A glutamate on a helix of this Bacillaceae ferredoxin, a small electron-carrying protein, sits among a tryptophan, an arginine and a histidine from an antibody. The ferredoxin is our target, and the antibody's heavy and light variable domains are the binder. Every structure and outcome here is computed, with no experiment behind it.

Target: MMPYFTWVDKETCIACGLCGAIAENVFDYDDEGLAYGKLDCNKGTSPIPTEDEEEFMEAYESCPTESIKKQSSPYR

Starting antibody: VH: QVQLKESGPGLVAPSQSLSITCTVSGFSLTISEVHWVRQPPGKGLEWLGVIWIRGRPHYNSALMSRVSISKDNSKSQVFLKMKSLQTDDTAMYYCARTHFDTKVIGGQSLYWGQGTSVTVSS VL: QAVVTQESALTTSPGETVTLTCRSSTGAITDRHLPNWVQEKPDHLFTGLIGGTSNRMPGVPARFSGSLIGDKAALTITGAQTEDEAIYFCALRYKSAWVFGGGTKLTVL

The two are predicted to dock like this:
């Protein structure tokens, strides 16, 4: 099973509060309430730990603006 | 204007299955999640599950063996199915949409359907 | 599983200020629980009032306000009116679910 990598597009994030509620070990919020991937300062370079994958996938599926990005290899 | 309208069978015999359709207007199922909630007579509200914008459902763990939620985006319909009904499944059944207010940090607001009554009786 | 607790019943009079509270078995309620308040009126009519701690939903009278007070979420009605007689539910977001309180029956005499 390949690990996932993630980052949040802050230009499209609406600060809804959902992703951090679902996947608190993967996402947090900045001072403006915008979500970011907390493993790697939103860079998408750290693999999501296996124990966090289920909650991450739920958060990814729930994002109302599709601002959470996902792929099976590191972002640059 | 946002509207949700539930349509169900009214009366169901024990051990039979329930199908309820939630028809929505004023918003797209491609950008909004929809929840199912029920209220037994004289009791509180029980969350049954959600269907996400991408079509993945998530269920109340106590009920997940009996509950199925699906949708048809092109028809603006969300479906609740429950099997093996018993008399304690008698309730008002609601669909509810979470609206995400872009002007408010953490702005998540519930918009409710009118509800449909389901009685489980022999 | 989180248990959300509300007063079962409160009585007030027209013009009075009344505060309904919502408490969680998991600890303090914060903005991250996205507290919502919902009004139920006769024939099972549910209307959202507050969508995220203090965010008043469109069309909701200004006398309704939401807040966090200590560890609890609160709905305050400033200058209660007779049409405010209803059942009020709080809802908290726990992961994918909305978890509801048992509801407070507000009587306005």
């Amino acid at each position: 099973m390949m690990p996932y990598f993630t980052w949040v597009d802050k230009e499209t994030c609406i600060a809804c509060g959902l992703c951090g509620a679902i996947a608190e070990n993967v996402f947090d919020y900045d001072d403006e309430g915008l979500a970011y991937g907390k493993l790697d300062c939103n860079k998408g370079t750290s693999p999501i730990p296996t124990e966090d994958e289920e909650e991450f996938m739920e958060a990814y599926e729930s994002c109302p603006t599709e601002s959470i990005k996902k792929q099976s290899s590191p972002y640059r | 204007q946002v509207q949700l309208k539930e349509s169900g069978p009214g009366l169901v015999a024990p051990s039979q299955s329930l199908s309820i359709t939630c028809t929505v207007s004023g918003f797209s199922l491609t950008i909004s999640e929809v929840h199912w909630v029920r209220q037994p007579p004289g009791k509180g509200l029980e969350w049954l599950g959600v269907i996400w914008i991408r079509g993945r459902p998530h269920y109340n763990s106590a009920l997940m063996s009996r509950v199925s939620i699906s949708k048809d985006n092109s028809k603006s319909q969300v479906f609740l199915k429950m099997k093996s009904l018993q008399t304690d499944d008698t309730a008002m059944y609601y669909c509810a949409r979470t609206h995400f207010d872009t002007k408010v940090i953490g702005g998540q607001s519930l918009y409710w359907g009118q509800g449909t009554s389901v009685t489980v009786s022999s | 599983q989180a248990v959300v607790t509300q007063e079962s019943a409160l009585t007030t009079s027209p013009g009075e200020t009344v505060t309904l509270t919502c408490r969680s078995s998991t600890g303090a309620i914060t903005d991250r629980h996205l507290p919502n308040w919902v009004q139920e009126k006769p024939d099972h009519l549910f209307t959202g009032l507050i969508g995220g701690t203090s965010n008043r939903m469109p069309g909701v009278p200004a006398r309704f306000s939401g807040s966090l007070i200590g560890d609890k979420a609160a709905l305050t009605i400033t200058g209660a009116q007779t049409e405010d007689e209803a059942i009020y539910f709080c809802a908290l977001r726990y992961k994918s679910a909305w978890v509801f309180g048992g509801g407070t029956k507000l009587t306005v005499l």

That glutamate is target E58. Numbering runs sequentially along each chain. Antibody residues are marked heavy or light, and unmarked residues belong to the target. Each mutant is made from and compared with the reference, the best design so far.

## Mutant 1: heavy R56Y + V104A

Problem: Heavy R56 forms a salt bridge with target E58 and rests against E61, while heavy V104 grazes A15. What do tyrosine and alanine do here?

Solution: The pair is predicted to destabilize the complex severely, leaving no reliable binding geometry. Losing a positive charge beside glutamates may be responsible, but neither edit is tested alone.

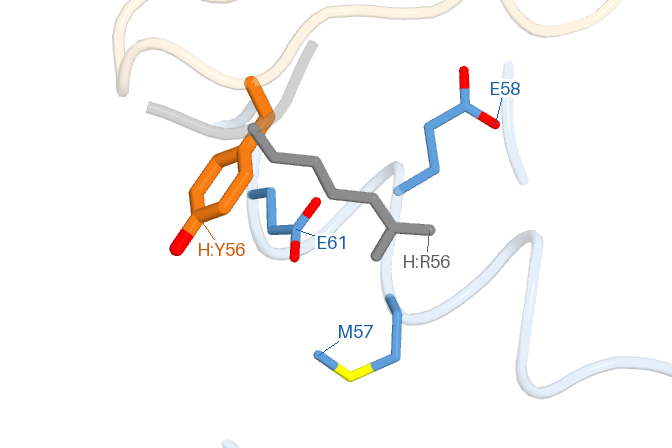
Heavy R56Y near target E58 and E61, with the old side chain gray, the new one orange and target residues blue. Dashes in these pictures mark polar contacts in a single prediction; only those that persist from model to model count as bonds in the text.

## Mutant 2: light K95F

Problem: Light K95 lies against target E55 and pairs with its charge. Can phenylalanine take over?

Solution: Strong destabilization is predicted, and the antibody cannot be placed with confidence. A neutral ring presumably offers the carboxylate little in place of the salt bridge.

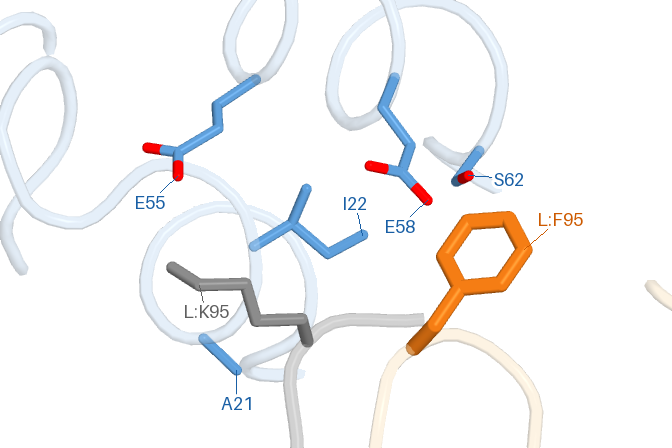
Light K95F with target A21, I22 and E55.

## Mutant 3: heavy R56K

Problem: What if heavy R56, which bridges to target E58 and touches E61, becomes lysine?

Solution: This edit is predicted to stabilize the complex and enters the reference. Lysine keeps both interactions, consistent with a cation suiting this acidic patch, while light R93 eases away from target L18. These contacts do not explain the gain.

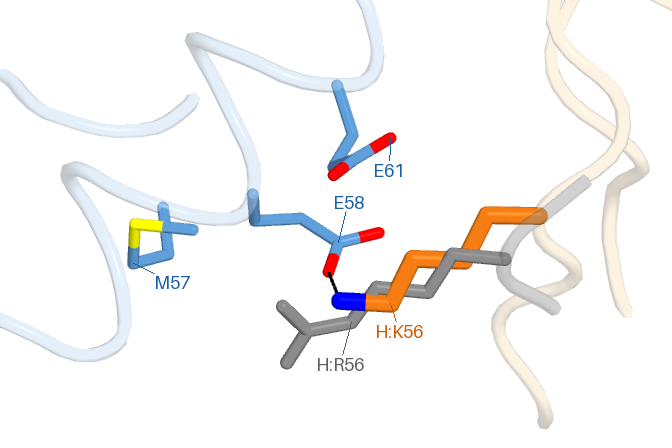
Heavy R56K beside target E58 and E61.

## Mutant 4: heavy I105F

Problem: Heavy I105 sits against target E32 and G33. How does a larger, aromatic side chain fare?

Solution: Predicted stability is essentially unchanged, so the reference stays. The ring keeps G33 and trades E32 for A15, G17 and Y29, a wider reach with no evident benefit.

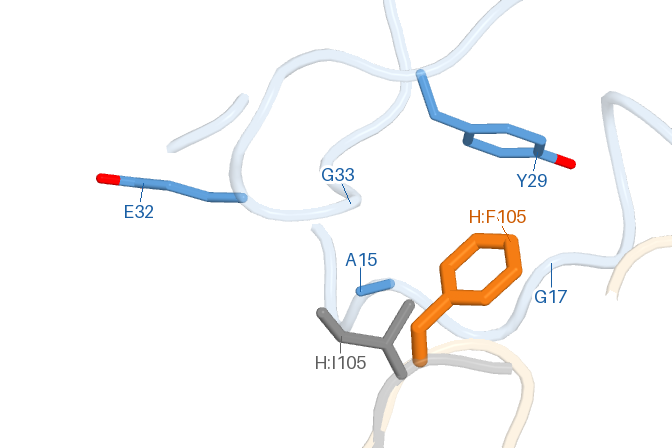
Heavy I105F among target A15, G17, Y29, E32 and G33.

## Mutant 5: heavy R54G

Problem: Heavy R54 makes a salt bridge with target E66. What happens without its side chain?

Solution: Glycine is predicted to destabilize the complex greatly, and no dependable arrangement emerges. It removes the charge partner of E66 and may also loosen the antibody loop.

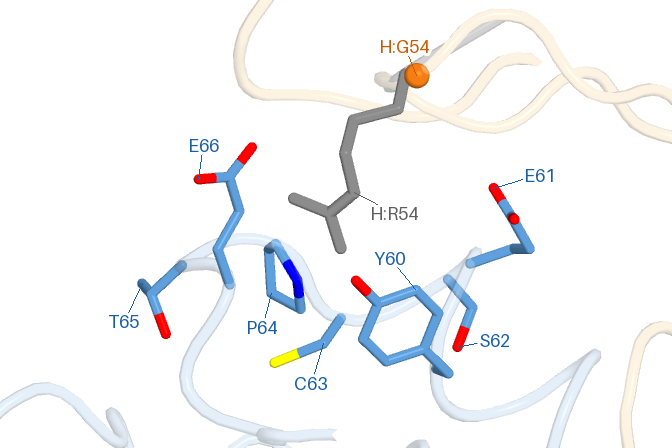
Heavy R54G laid onto the earlier design's pose, near target Y60, E61 and E66.

## Mutant 6: heavy W52L + Q108F

Problem: Heavy W52 touches target I22, E58, E61 and S62 and hydrogen-bonds to E58. Heavy Q108 hydrogen-bonds to the C16 backbone. Can leucine and phenylalanine fill these places?

Solution: The prediction is a sharply destabilized complex with uncertain geometry. Neither new side chain can form those hydrogen bonds, a plausible cause, though the edits' shares are unknown.

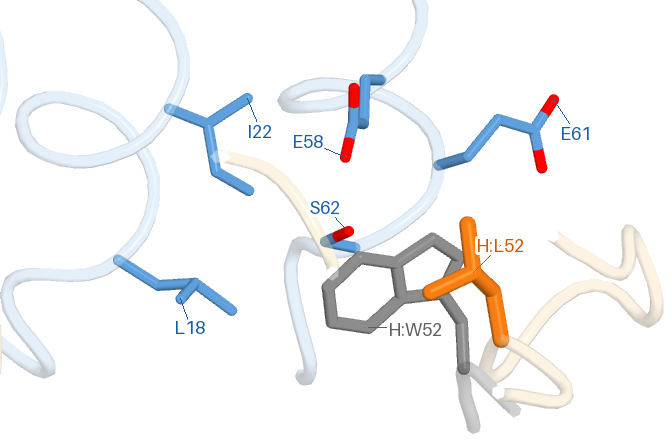
Heavy W52L with target I22, E58, E61 and S62.

## Mutant 7: heavy W52F

Problem: Heavy W52 offers target E58 both an aromatic surface and a hydrogen bond. What does phenylalanine change?

Solution: It is predicted to destabilize the complex. The ring touches the same residues but loses the hydrogen bond. Heavy K56 and heavy H58 also lose their polar links to E58, although light S96 gains one. Tryptophan's ring NH may help position that glutamate for its neighbors.

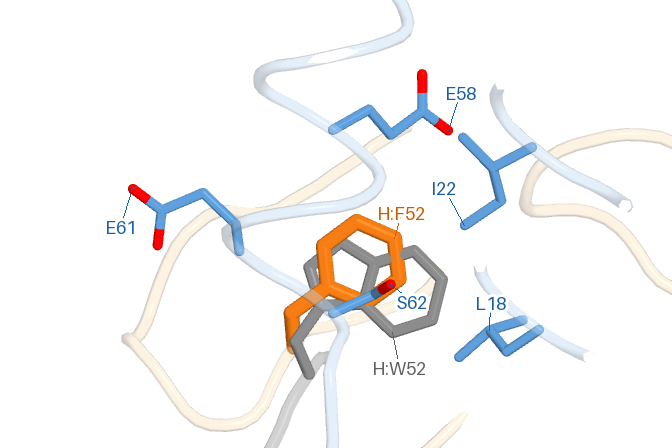
Heavy W52F beside target I22, E58, E61 and S62.

## Mutant 8: heavy R54W + light L34S

Problem: Heavy R54 pairs with target E66, and light L34 just brushes C16 and G17. How do tryptophan and serine compare?

Solution: Together they are predicted to destabilize the complex badly, with no trustworthy placement. As with glycine at heavy 54, the lost charge is a suspect, but serine may contribute.

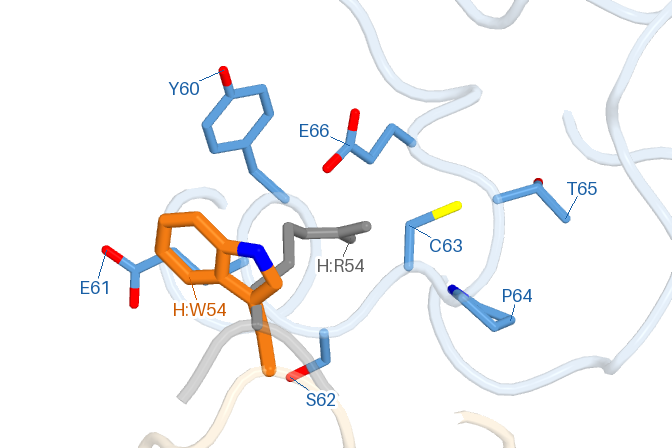
Heavy R54W near target Y60, E61 and E66.

## Mutant 9: heavy T102M + light R32N

Problem: Heavy T102 contacts target I14, while light R32 bridges to D28 and leans on Y29. What follows from methionine and asparagine?

Solution: A large destabilization is predicted, and the binding mode is unresolved. Asparagine cannot replace the salt bridge and methionine might crowd I14, so either could be the cause.

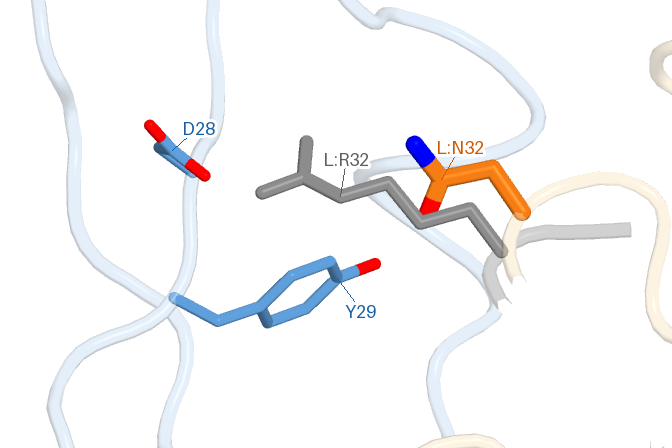
Light R32N with target D28 and Y29.

## Mutant 10: heavy F100Y + light R93L

Problem: Heavy F100 nestles against target C16, L18 and P64, while light R93 skims L18 and A21. What comes of adding a hydroxyl to one and making the other leucine?

Solution: The combination is predicted to stabilize the complex, and both edits carry forward. Tyrosine contacts I14, C16 and P64, while leucine still only skims L18 and A21. Heavy W52 exchanges I22 for L18, heavy I53 reaches E66, and light K95 gains a salt bridge to E24. Leucine may suit its nonpolar neighbors better than arginine, but neither edit can claim the credit alone.

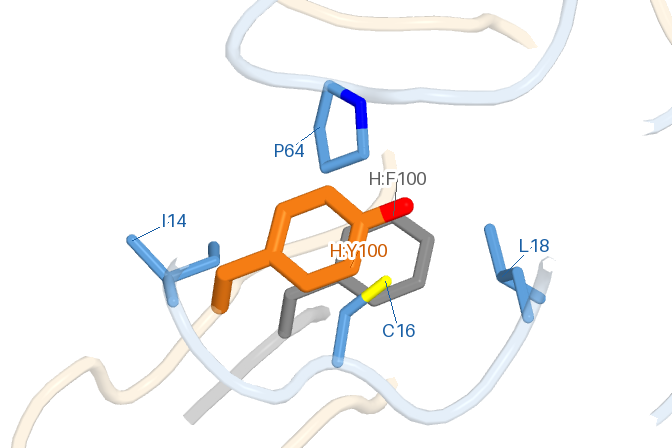
Heavy F100Y among target I14, C16, L18 and P64.

## Mutant 11: light S96H

Problem: Light S96 tucks against target I22 and E58. How does histidine fit?

Solution: Histidine is predicted to destabilize the complex. It hydrogen-bonds to E58 but leaves I22. Among other shifts, light K95 loses E24 and heavy I53 loses E66, suggesting that the added bulk disturbs the wider fit.

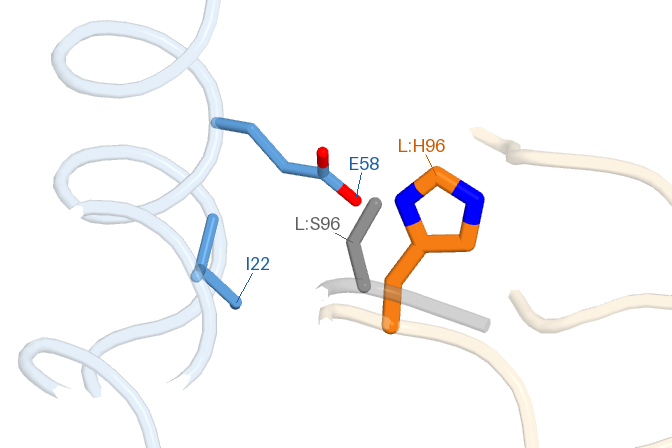
Light S96H beside target I22 and E58.

## Mutant 12: light L34K

Problem: Light L34 now rests on target G17. What does lysine do here, on so acidic a target?

Solution: Predicted stability falls steeply. Lysine hydrogen-bonds to the C16 backbone but gives up G17, while heavy W52 loses L18 and heavy I53 loses E66. This uncharged stretch probably prefers leucine's nonpolar contact.

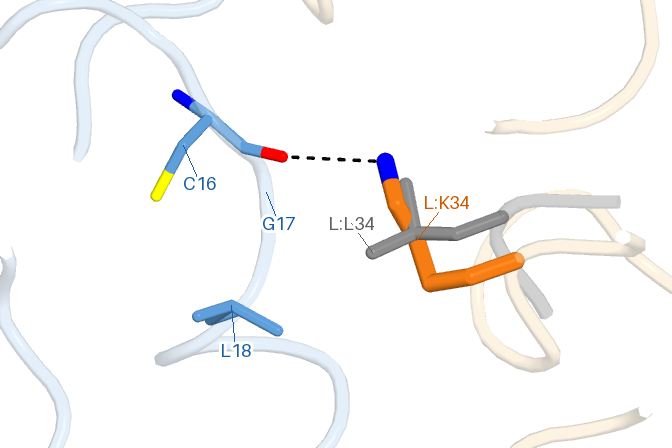
Light L34K with target C16, G17 and L18.

## Mutant 13: heavy W52Q

Problem: Heavy W52 spans target L18, E58, E61 and S62, still hydrogen-bonding to E58. Can glutamine, another donor, stand in?

Solution: The swap is predicted to destabilize the complex greatly. Glutamine keeps only S62, and light S96 bonds to E58 instead. Taken with phenylalanine's result, this suggests the position needs a broad ring and a donor together.

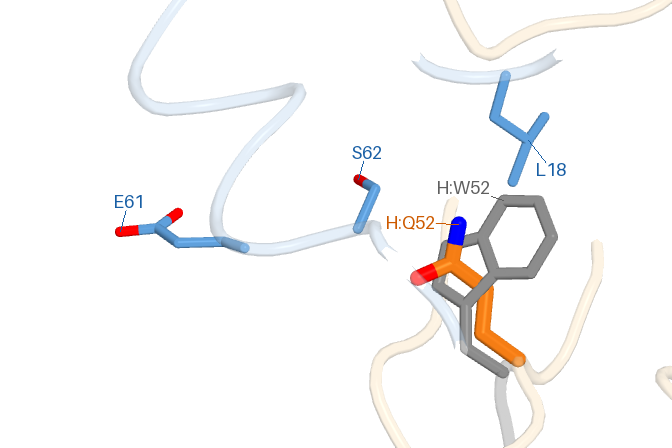
Heavy W52Q near target L18, E61 and S62, with the old binder laid onto the new pose.

## Mutant 14: heavy I105F

Problem: Heavy I105 still touches target E32 and G33. How does phenylalanine fare in the current reference?

Solution: This time it is predicted to stabilize the complex, and it is kept. The ring lies against G17, Y29 and G33, where the glycines plausibly leave it room. Mutant 4 makes similar contacts, so the benefit seems to depend on the background of heavy F100Y + light R93L.

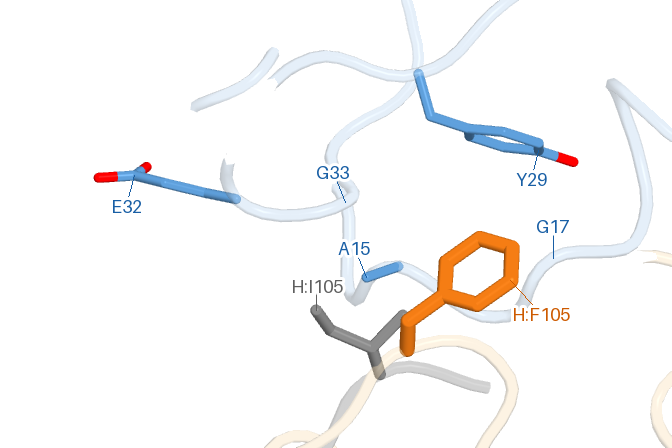
Heavy I105F with target G17, Y29 and G33.

## Mutant 15: light K95L

Problem: Light K95 now bridges to both target E24 and E55. What does leucine offer?

Solution: A strongly destabilized complex is predicted. Both salt bridges vanish, and leucine scarcely reaches A21 and I22. As with phenylalanine here, the missing charge is the likely reason.

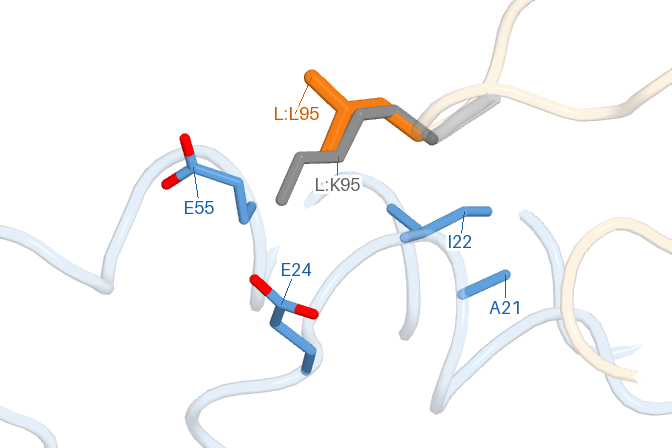
Light K95L among target A21, I22, E24 and E55.

## Mutant 16: light L34P

Problem: Light L34 contacts target G17. Can proline, also nonpolar, do the job?

Solution: Proline is predicted to destabilize the complex severely. It holds no consistent target contact, and light K95 loses E24 as neighboring contacts shift. Its ring may be too short to reach G17, or may distort the loop.

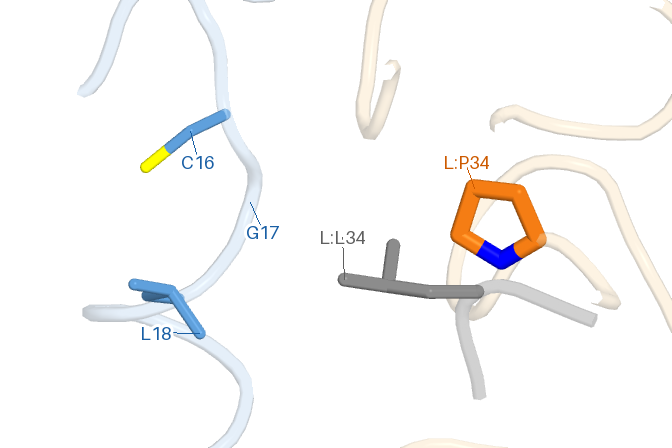
Light L34P near target C16, G17 and L18.

## Mutant 17: heavy Y100R + light R32K

Problem: Heavy Y100 covers target I14, C16 and P64, and light R32 engages D28 and Y29. What happens with arginine and lysine?

Solution: These edits are predicted to destabilize the complex greatly. Lysine preserves the D28 salt bridge and Y29 contact, but arginine loses P64, and heavy Q108 loses its bond to C16. That points toward the heavy edit without isolating it.

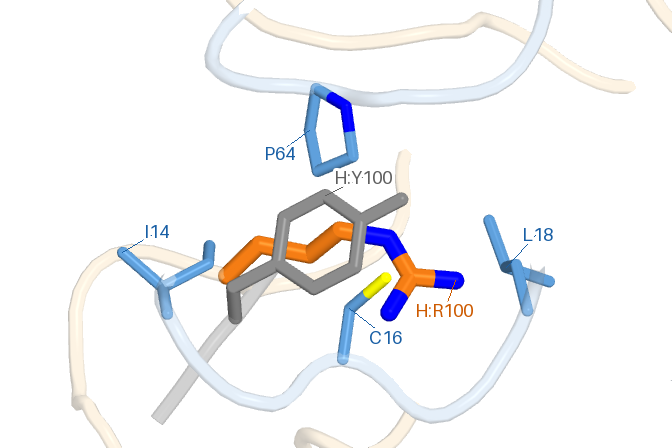
Heavy Y100R with target I14, C16 and P64.

## What the predictions favor

The best design is mutant 14, carrying heavy R56K + F100Y + I105F and light R93L. Its interface is modelled with confidence, and its complex is predicted to be far more stable than the starting one.

Final antibody: VH: QVQLKESGPGLVAPSQSLSITCTVSGFSLTISEVHWVRQPPGKGLEWLGVIWIRGKPHYNSALMSRVSISKDNSKSQVFLKMKSLQTDDTAMYYCARTHYDTKVFGGQSLYWGQGTSVTVSS VL: QAVVTQESALTTSPGETVTLTCRSSTGAITDRHLPNWVQEKPDHLFTGLIGGTSNRMPGVPARFSGSLIGDKAALTITGAQTEDEAIYFCALLYKSAWVFGGGTKLTVL

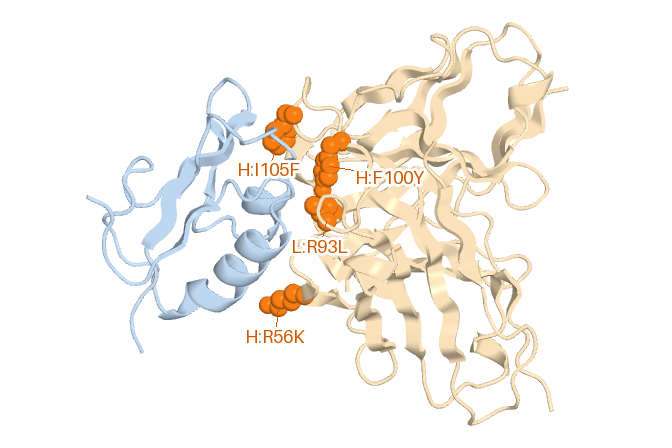
The whole final complex, with the target pale blue, the binder pale orange and side chains that differ from the start as orange spheres.

The predictions favor positive charges facing the target's acids: heavy R54 at E66, light K95 at E24 and E55, and lysine at heavy 56, which ends up against E61. Light R32 at D28 fits the pattern, though it is never edited alone.

They also favor aromatic rings on the intervening surface. Tryptophan at heavy 52 combines broad contact with a hydrogen bond to E58. Tyrosine at heavy 100 covers I14, C16 and P64, and with it and light L93 in place, phenylalanine at heavy 105 is preferred against G17, Y29 and G33. Heavy G106 and heavy Q108 supply hydrogen bonds to the target backbone.

Finally, they favor keeping leucine at light 34 and a small serine at light 96. The edits to avoid are those that remove a salt bridge's charge, shrink heavy W52, or put lysine or proline beside target G17.